Designing an antibody against a Bacteroidota/Chlorobiota thioesterase

Target, the thioesterase or possibly one domain of it: MQTYSKTFEVKWADMDPNRHMRHSVYNDYAAQTRVGMFSDFDLSITEIGRLGFGPVLFREETQFLREINLLETIRVTCALTTMRRDGSRWSFQHEIFKGGENSIKAAQINVDGAWLDLNCRKLGVPTPELQKVMNRFPKTSNYEWLPDKT

Starting antibody Fv, heavy and light variable domains: VH: QVQLQQSGPRLVRPSQTLSLTCAISGDSVDSDDYYWSWIRQSPSRGLEWLGRTLQKGREDDDYAVSVKSRITVNPDTSRNQFTLQLNSVTPEDTALYYCAREVLDYTSKAFYFDYWGQGTLVTVSS VL: QSALTQPASVSGSPGQSITISCTGTSSDVGKKYFYSWYQQHPDKAPKVLLYEASRRASGVSSRFSGSKSGNTASLTISGLQAEDQADYHCSSRTYSTPPVFGGGTKLTVL

Modelled complex:
Amino acid sequence: MQTYSKTFEVKWADMDPNRHMRHSVYNDYAAQTRVGMFSDFDLSITEIGRLGFGPVLFREETQFLREINLLETIRVTCALTTMRRDGSRWSFQHEIFKGGENSIKAAQINVDGAWLDLNCRKLGVPTPELQKVMNRFPKTSNYEWLPDKT
Amino acid sequence: QVQLQQSGPRLVRPSQTLSLTCAISGDSVDSDDYYWSWIRQSPSRGLEWLGRTLQKGREDDDYAVSVKSRITVNPDTSRNQFTLQLNSVTPEDTALYYCAREVLDYTSKAFYFDYWGQGTLVTVSS
Amino acid sequence: QSALTQPASVSGSPGQSITISCTGTSSDVGKKYFYSWYQQHPDKAPKVLLYEASRRASGVSSRFSGSKSGNTASLTISGLQAEDQADYHCSSRTYSTPPVFGGGTKLTVL
């Protein structure tokens, strides 16, 4: 229970014709939660850009377990599953819960990413300042360090 | 009911290692819900958080900067306890040492210490 | 915040309300600080009273309340009782930094 989360009320615009959340929207809520966690940990999008970096994703994997209906309240979690010690590669897990007090897991999302150096437009090693904040993010119970690059 | 019981020496010589133990009942040291921390208290510094049981991926952030070069906090799941080791002590490390269960819930924004040990007064002198 | 300042002592009479302040060093606009408060009787471990500046921990009397404005958190004890005589400690942290404690305030009930 040591995970970061945000709560959302699902909107009409999120629905498909069957009045279920569209598959593409799940990752939108995951991304919003992830950006929110960065911001709460003092790494706003503005601050990350000032440091000369931007996050990029290589892979998203979504498991759809239960349908999410119009006007439901959902809780979306965010935690690190892996990271390289220099912070250059990382993965997050998101879980989406519905049902309020009788919380039901509706989806699981795993994302793999890295830092883009905005000056040279290549993947790079983030500043020590950025690395230290990343190290403080909540982690899954099965968290593993990625091997060092070499 | 959760209880924390401390043990360890009350007198330590300068330059030696201070070692304290905190035994847990009513909960598990390897619980995913809580961290296990050491906090000390002295007249000159008041309460001072020292560190917590390490989480994979947080080693540098689980210890206070003032002591991170000298401190280790280790869980022992077989005995359901955790330990403090503080190396190279000086008289400035003389304090009343507490172990505590740390609540760190980022969702509910609950950040506090809810169960504390009885305290161990450790004197560092020749 | 790197340091928290509390008054060294405060006093009040039974039935009165008193307020203890906890002020951080100047800090950055936009940072979120989370405050907690602890009561400590002589020769006892601290006991948590409040978290998130104003929320009471389980089993804590409604006589204890808290607030925060700017870089200052406040603990208010209403209907002061003799057993409220104790030391009171504040603590603060952000999402990403470890907790820091204030120097403590001795409350005397006259």

Numbering runs sequentially along each chain, without a standard antibody scheme. The site includes the target's N-terminus, M1 to S5, a helical patch at D40 and F41, and a stretch from R136 to W145. Heavy-chain CDR-H1 and CDR-H3 meet the N-terminus, CDR-H2 faces the R136 stretch, and CDR-H3 shares F41 with light-chain CDR-L3. All structures here are computed, so every effect on binding is a prediction, not a measurement. Each candidate is compared with the parent, the best design so far.

1. Heavy-chain Y34V shrinks a CDR-H1 tyrosine that only grazes target Q2. The candidate is predicted to bind about as well as the parent, which stays. Valine also just brushes Q2, suggesting that the ring contributes little.

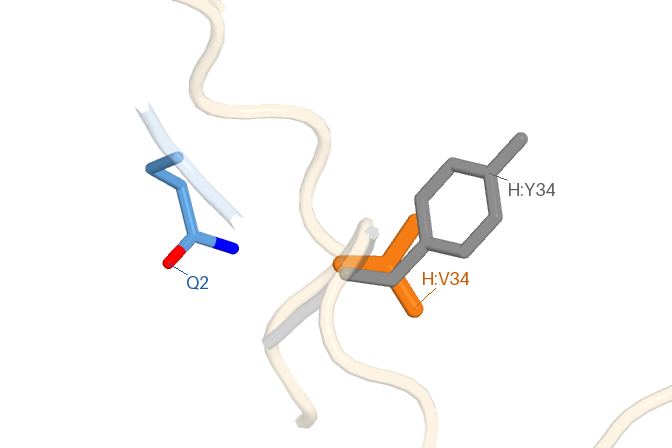
Heavy-chain Y34V beside target Q2, with the old side chain gray, the new one orange and target residues blue. Only one of the repeated predictions is pictured each time, with dashes for its possible hydrogen bonds; a bond that most other predictions lack is treated as absent in the text.

2. Heavy-chain D61E lengthens a CDR-H2 aspartate that rests against target R136 and forms a salt bridge with it. Predicted binding hardly changes, and the parent stays. Glutamate loses the packing but keeps the salt bridge, so charge may matter more than length.

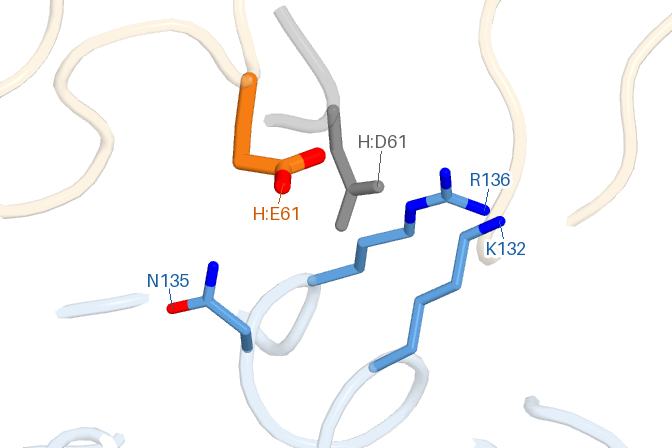
Heavy-chain D61E with target K132, N135 and R136.

3. Heavy-chain Y35V removes a CDR-H1 ring lying against target Q2. The replacement is expected neither to help nor to hurt, and is not kept. Valine makes no lasting target contact, so this packing appears dispensable.

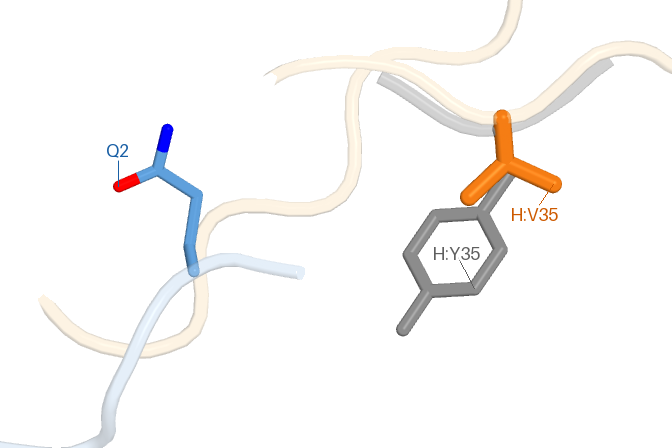
Heavy-chain Y35V with target Q2.

4. This candidate combines heavy-chain E59F in CDR-H2, heavy-chain L104T in CDR-H3 and light-chain Y95N in CDR-L3. E59 skims target W145, L104 skims Q2, and Y95 lies against D40 and F41. The combination is predicted to bind worse and is dropped. In a shifted pose, F59 meets target K139, T104 meets Q2, and N95 keeps the tyrosine's partners while hydrogen bonding to the D40 backbone. Heavy-chain K56 loses target Y143 and E144. No single replacement can be blamed.

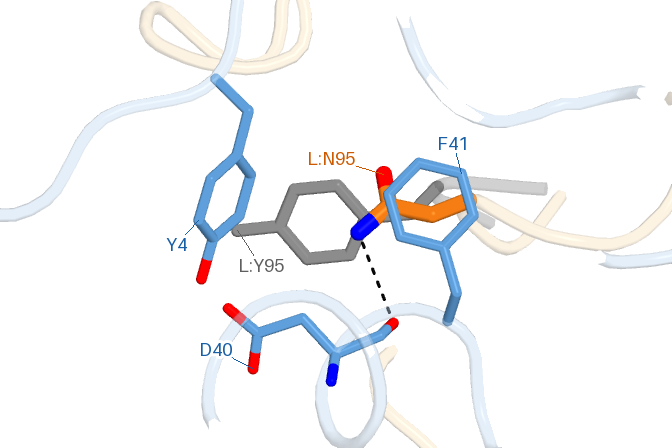
Light-chain Y95N with target Y4, D40 and F41.

5. Heavy-chain K56Y and R58V in CDR-H2 come with light-chain S96E in CDR-L3. K56 touches target Y143 and pairs with E144, while R58 hydrogen bonds to the F137 backbone and lies against the like-charged K139. S96 touches target F41, and its backbone bonds to R136. Together they are expected to hurt greatly, and the parent stays. The model finds no reliable pose, perhaps because several anchors change at once.

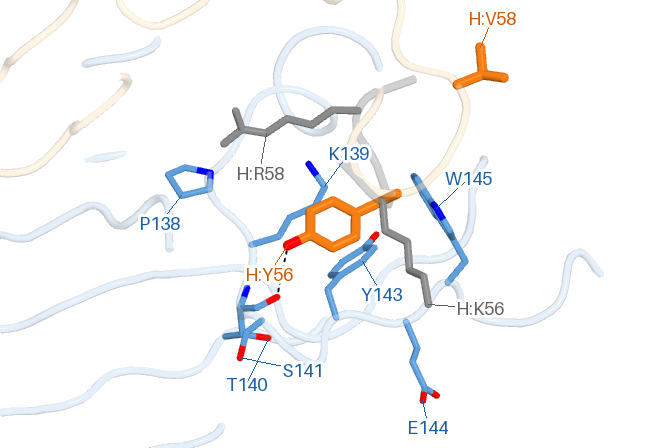
Heavy-chain K56Y and R58V with target residues including K139, Y143 and E144.

6. Heavy-chain T107S trims a CDR-H3 threonine that touches target S5 and hydrogen bonds to its side chain and to the T3 and S5 backbones. Predicted binding is about level, so threonine stays. Serine keeps the hydrogen bonds without the packing, which suggests the methyl group adds little.

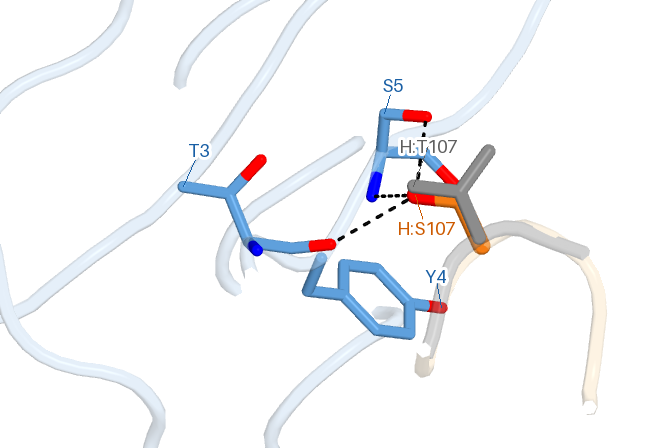
Heavy-chain T107S with target T3, Y4 and S5.

7. Heavy-chain L104G removes the side chain of a residue that scarcely reaches target Q2. No clear change in binding is expected, and the parent stays. Glycine remains marginal to Q2 while contacts elsewhere are traded, so leucine seems unnecessary in this pose.

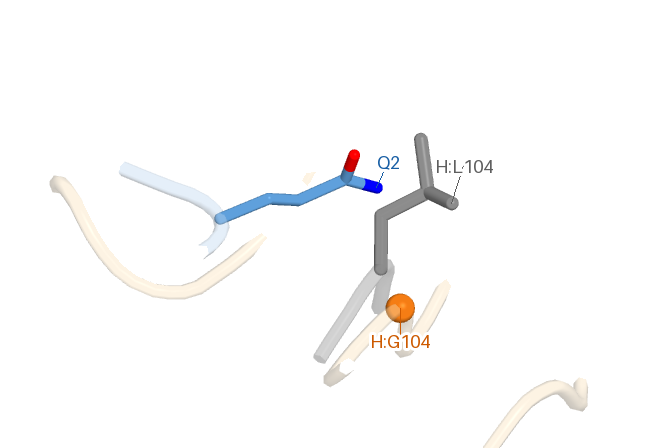
Heavy-chain L104G with target Q2.

8. Heavy-chain G57Y in CDR-H2 joins heavy-chain D105Q and T107N in CDR-H3. G57 grazes target N135, K139, Y143 and W145, D105 grazes M1, and T107 bonds to T3 and S5. The candidate is predicted to bind better and becomes the parent. The pose shifts: Y57 lies against target K139 and Y143, Q105 brushes Q2, and N107 bonds to S5 and pairs backbone to backbone with T3. Heavy-chain E59 settles against target N135 and W145, while heavy-chain K56 loses its partners. A ring filling space beside the former glycine is a plausible benefit, but the replacements' effects cannot be separated.

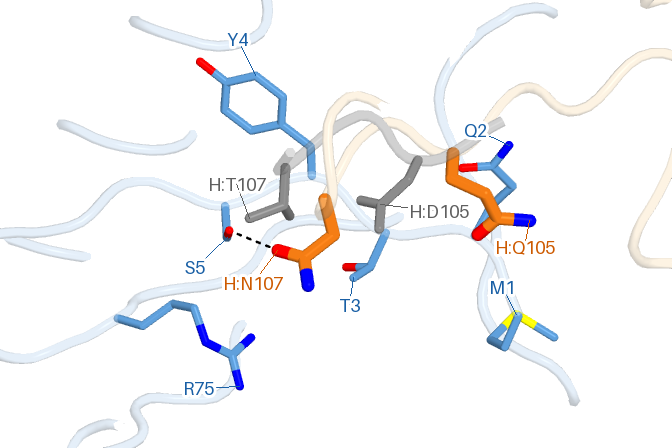
Heavy-chain T107N and D105Q with target M1 to S5 and R75.

9. Light-chain S96E now comes alone, replacing a serine that in this parent touches target F41 and hydrogen bonds to D42. It is expected to hurt and is dropped. Glutamate reaches F41 and R136 but brings its negative charge near D42, probably exchanging a hydrogen bond for repulsion.

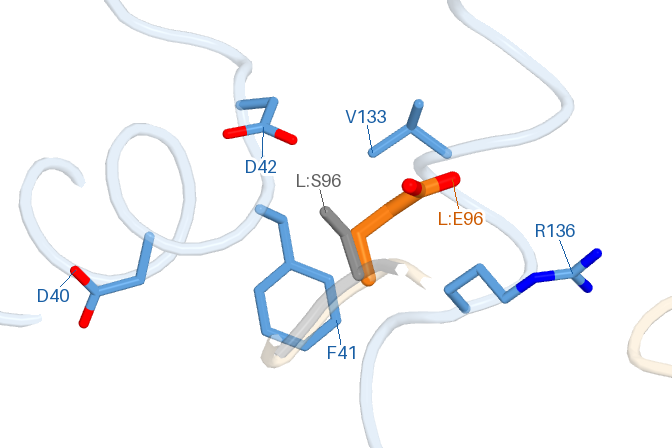
Light-chain S96E with target D40, F41, D42, V133 and R136.

10. Light-chain S96I replaces the same serine beside target F41 and D42. This candidate is predicted to bind better and is carried forward. Isoleucine nestles against F41, D42 and R136. Its nonpolar bulk likely repays the lost hydrogen bond without glutamate's charge penalty.

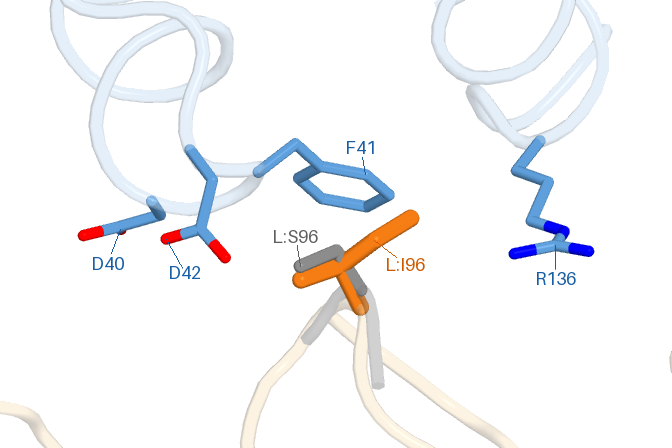
Light-chain S96I with target D40, F41, D42 and R136.

11. Light-chain Y35W enlarges a CDR-L1 ring with no consistent target contact. The replacement is expected to help, and it enters the parent. Tryptophan makes no steady contact either, but light-chain I96 gains target V133, and heavy-chain N107 gains a hydrogen bond to T3 and moves its packing from T3 to Y4. The effect may be indirect, through support of the binding loops.

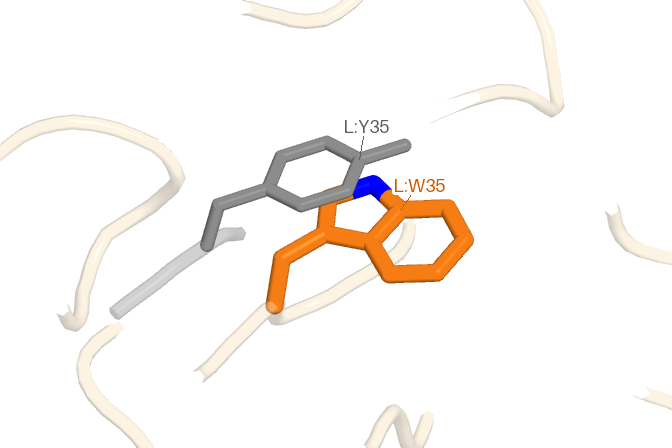
Light-chain Y35W, with no target residue close enough to draw.

12. Heavy-chain D61L makes a nonpolar residue of an aspartate whose backbone now hydrogen bonds to target R136. The candidate is predicted to bind far worse and is discarded. Leucine hardly reaches R136, the pose shifts, and heavy-chain E59 leaves target N135 and W145. Since glutamate is tolerated in the starting design, negative charge here may help position the loop near the arginine.

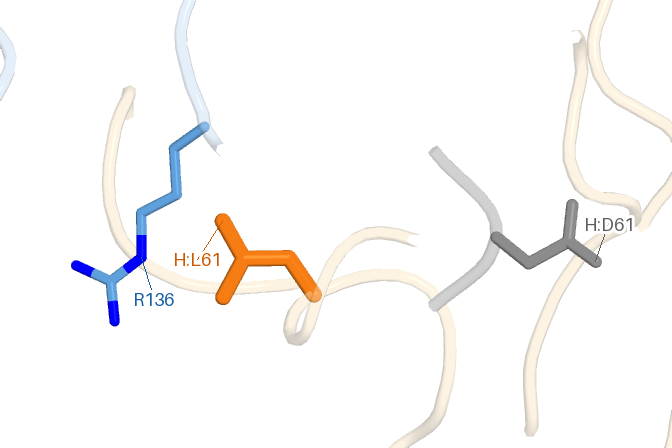
Heavy-chain D61L with target R136, the old binder laid onto the new pose.

13. Light-chain Y95F removes the hydroxyl from a ring resting on target Y4, D40 and F41. This is expected to hurt, so tyrosine stays. Phenylalanine keeps those contacts, but light-chain K32 loses its salt bridge to target D40, along with its closeness to the like-charged K6. The hydroxyl may help organize this polar edge.

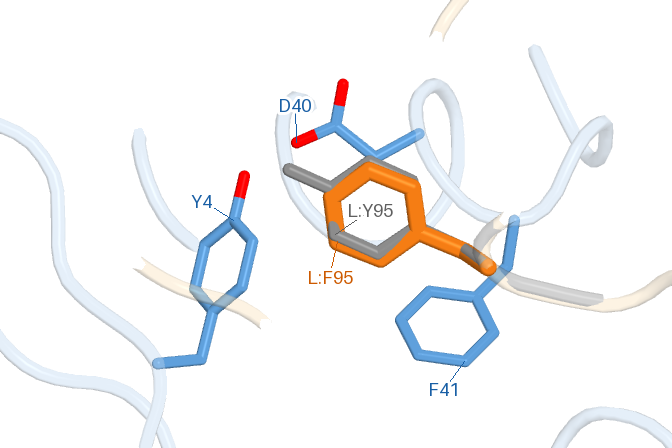
Light-chain Y95F with target Y4, D40 and F41.

14. Heavy-chain Y106E in CDR-H3 comes with light-chain A57P in CDR-L2 and light-chain I96T. Y106 lies against target Q2, F41 and P138 and hydrogen bonds to Q2 and the R136 backbone. A57 has no regular target partner, and I96 touches target F41, D42, V133 and R136. The candidate is predicted to bind far worse and is dropped. No dependable pose emerges. Lost nonpolar packing around F41 is a possible cause, though proline could also distort its loop.

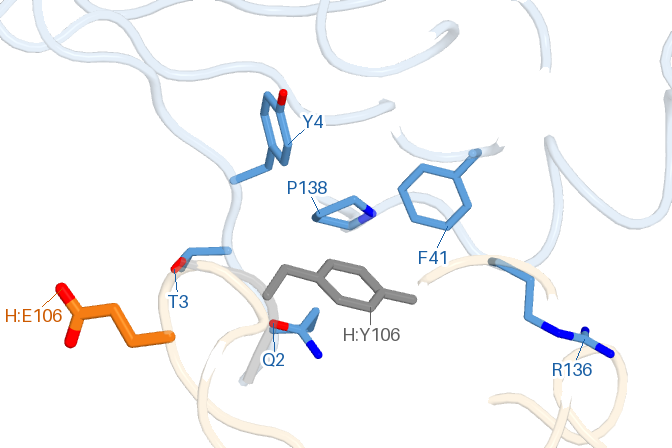
Heavy-chain Y106E laid onto the earlier design's pose, with target Q2, T3, Y4, F41, R136 and P138.

15. Heavy-chain Y106W enlarges the ring set among target Q2, F41 and P138. It is expected to hurt greatly, and the parent stays. Tryptophan keeps the same packing partners and hydrogen bonds, while contacts around target R136 rearrange, including lost packing by heavy-chain D62. These contacts do not explain so large a drop.

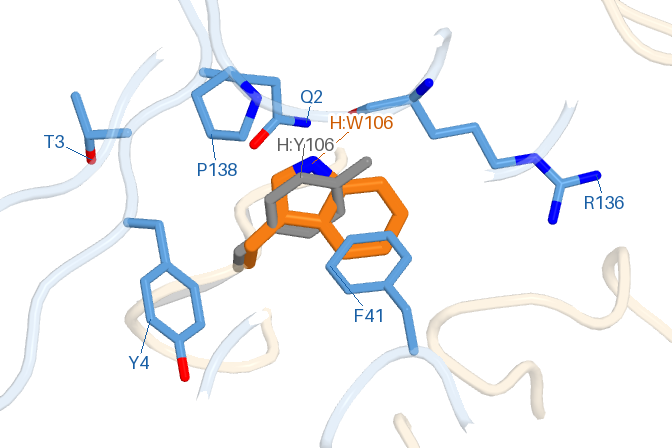
Heavy-chain Y106W with target Q2, T3, Y4, F41, R136 and P138.

16. Heavy-chain L104N puts a polar amide at a position whose backbone now bonds to target Q2. The candidate is predicted to bind far worse, so leucine stays. The backbone bond survives, but heavy-chain D60 loses its salt bridge to target R136. Glycine is tolerated here in the starting design, so the cost may be specific to asparagine or to the newer pose; local contacts leave it unexplained.

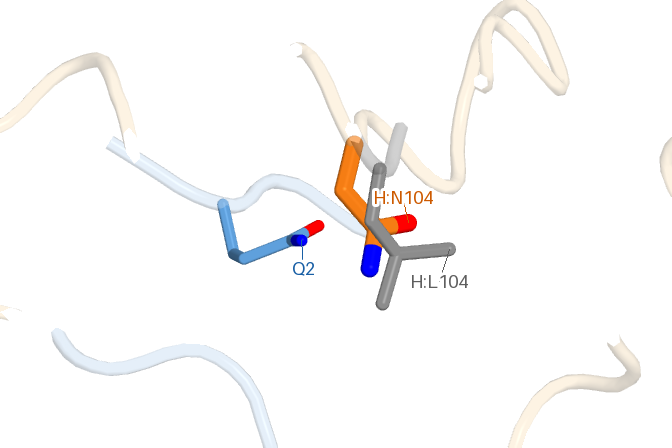
Heavy-chain L104N with target Q2.

The best design is candidate 11, carrying heavy-chain G57Y, D105Q and T107N with light-chain Y35W and S96I. It is predicted to bind far better than the start, with a confidently modeled interface.

Final design: VH: QVQLQQSGPRLVRPSQTLSLTCAISGDSVDSDDYYWSWIRQSPSRGLEWLGRTLQKYREDDDYAVSVKSRITVNPDTSRNQFTLQLNSVTPEDTALYYCAREVLQYNSKAFYFDYWGQGTLVTVSS VL: QSALTQPASVSGSPGQSITISCTGTSSDVGKKYFWSWYQQHPDKAPKVLLYEASRRASGVSSRFSGSKSGNTASLTISGLQAEDQADYHCSSRTYITPPVFGGGTKLTVL

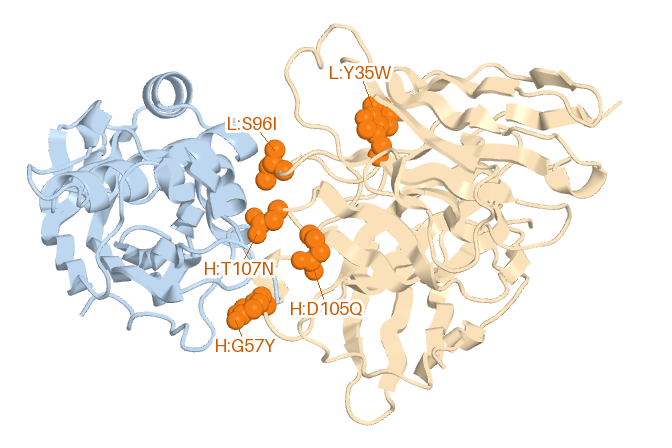
The final complex, target pale blue and binder pale orange, with side chains that differ from the start as orange spheres.

The predictions favor a binder that surrounds target F41 with tyrosines at heavy-chain 106 and light-chain 95 and a branched nonpolar side chain at light-chain 96. Tryptophan at light-chain 35 appears to help indirectly. Around target R136 they favor an acidic heavy-chain stretch, E59 to D62, with D60 and D62 forming salt bridges. Heavy-chain Y57 covers target K139, and light-chain K32 pairs with target D40. The target's N-terminus takes hydrogen bonds from heavy-chain D33, the CDR-H3 backbone and a small polar residue at heavy-chain 107.

The predictions disfavor an acid at light-chain 96 beside target D42, leucine at heavy-chain 61 and asparagine at heavy-chain 104. They also disfavor the seemingly conservative light-chain Y95F and heavy-chain Y106W, even though both keep their direct contacts.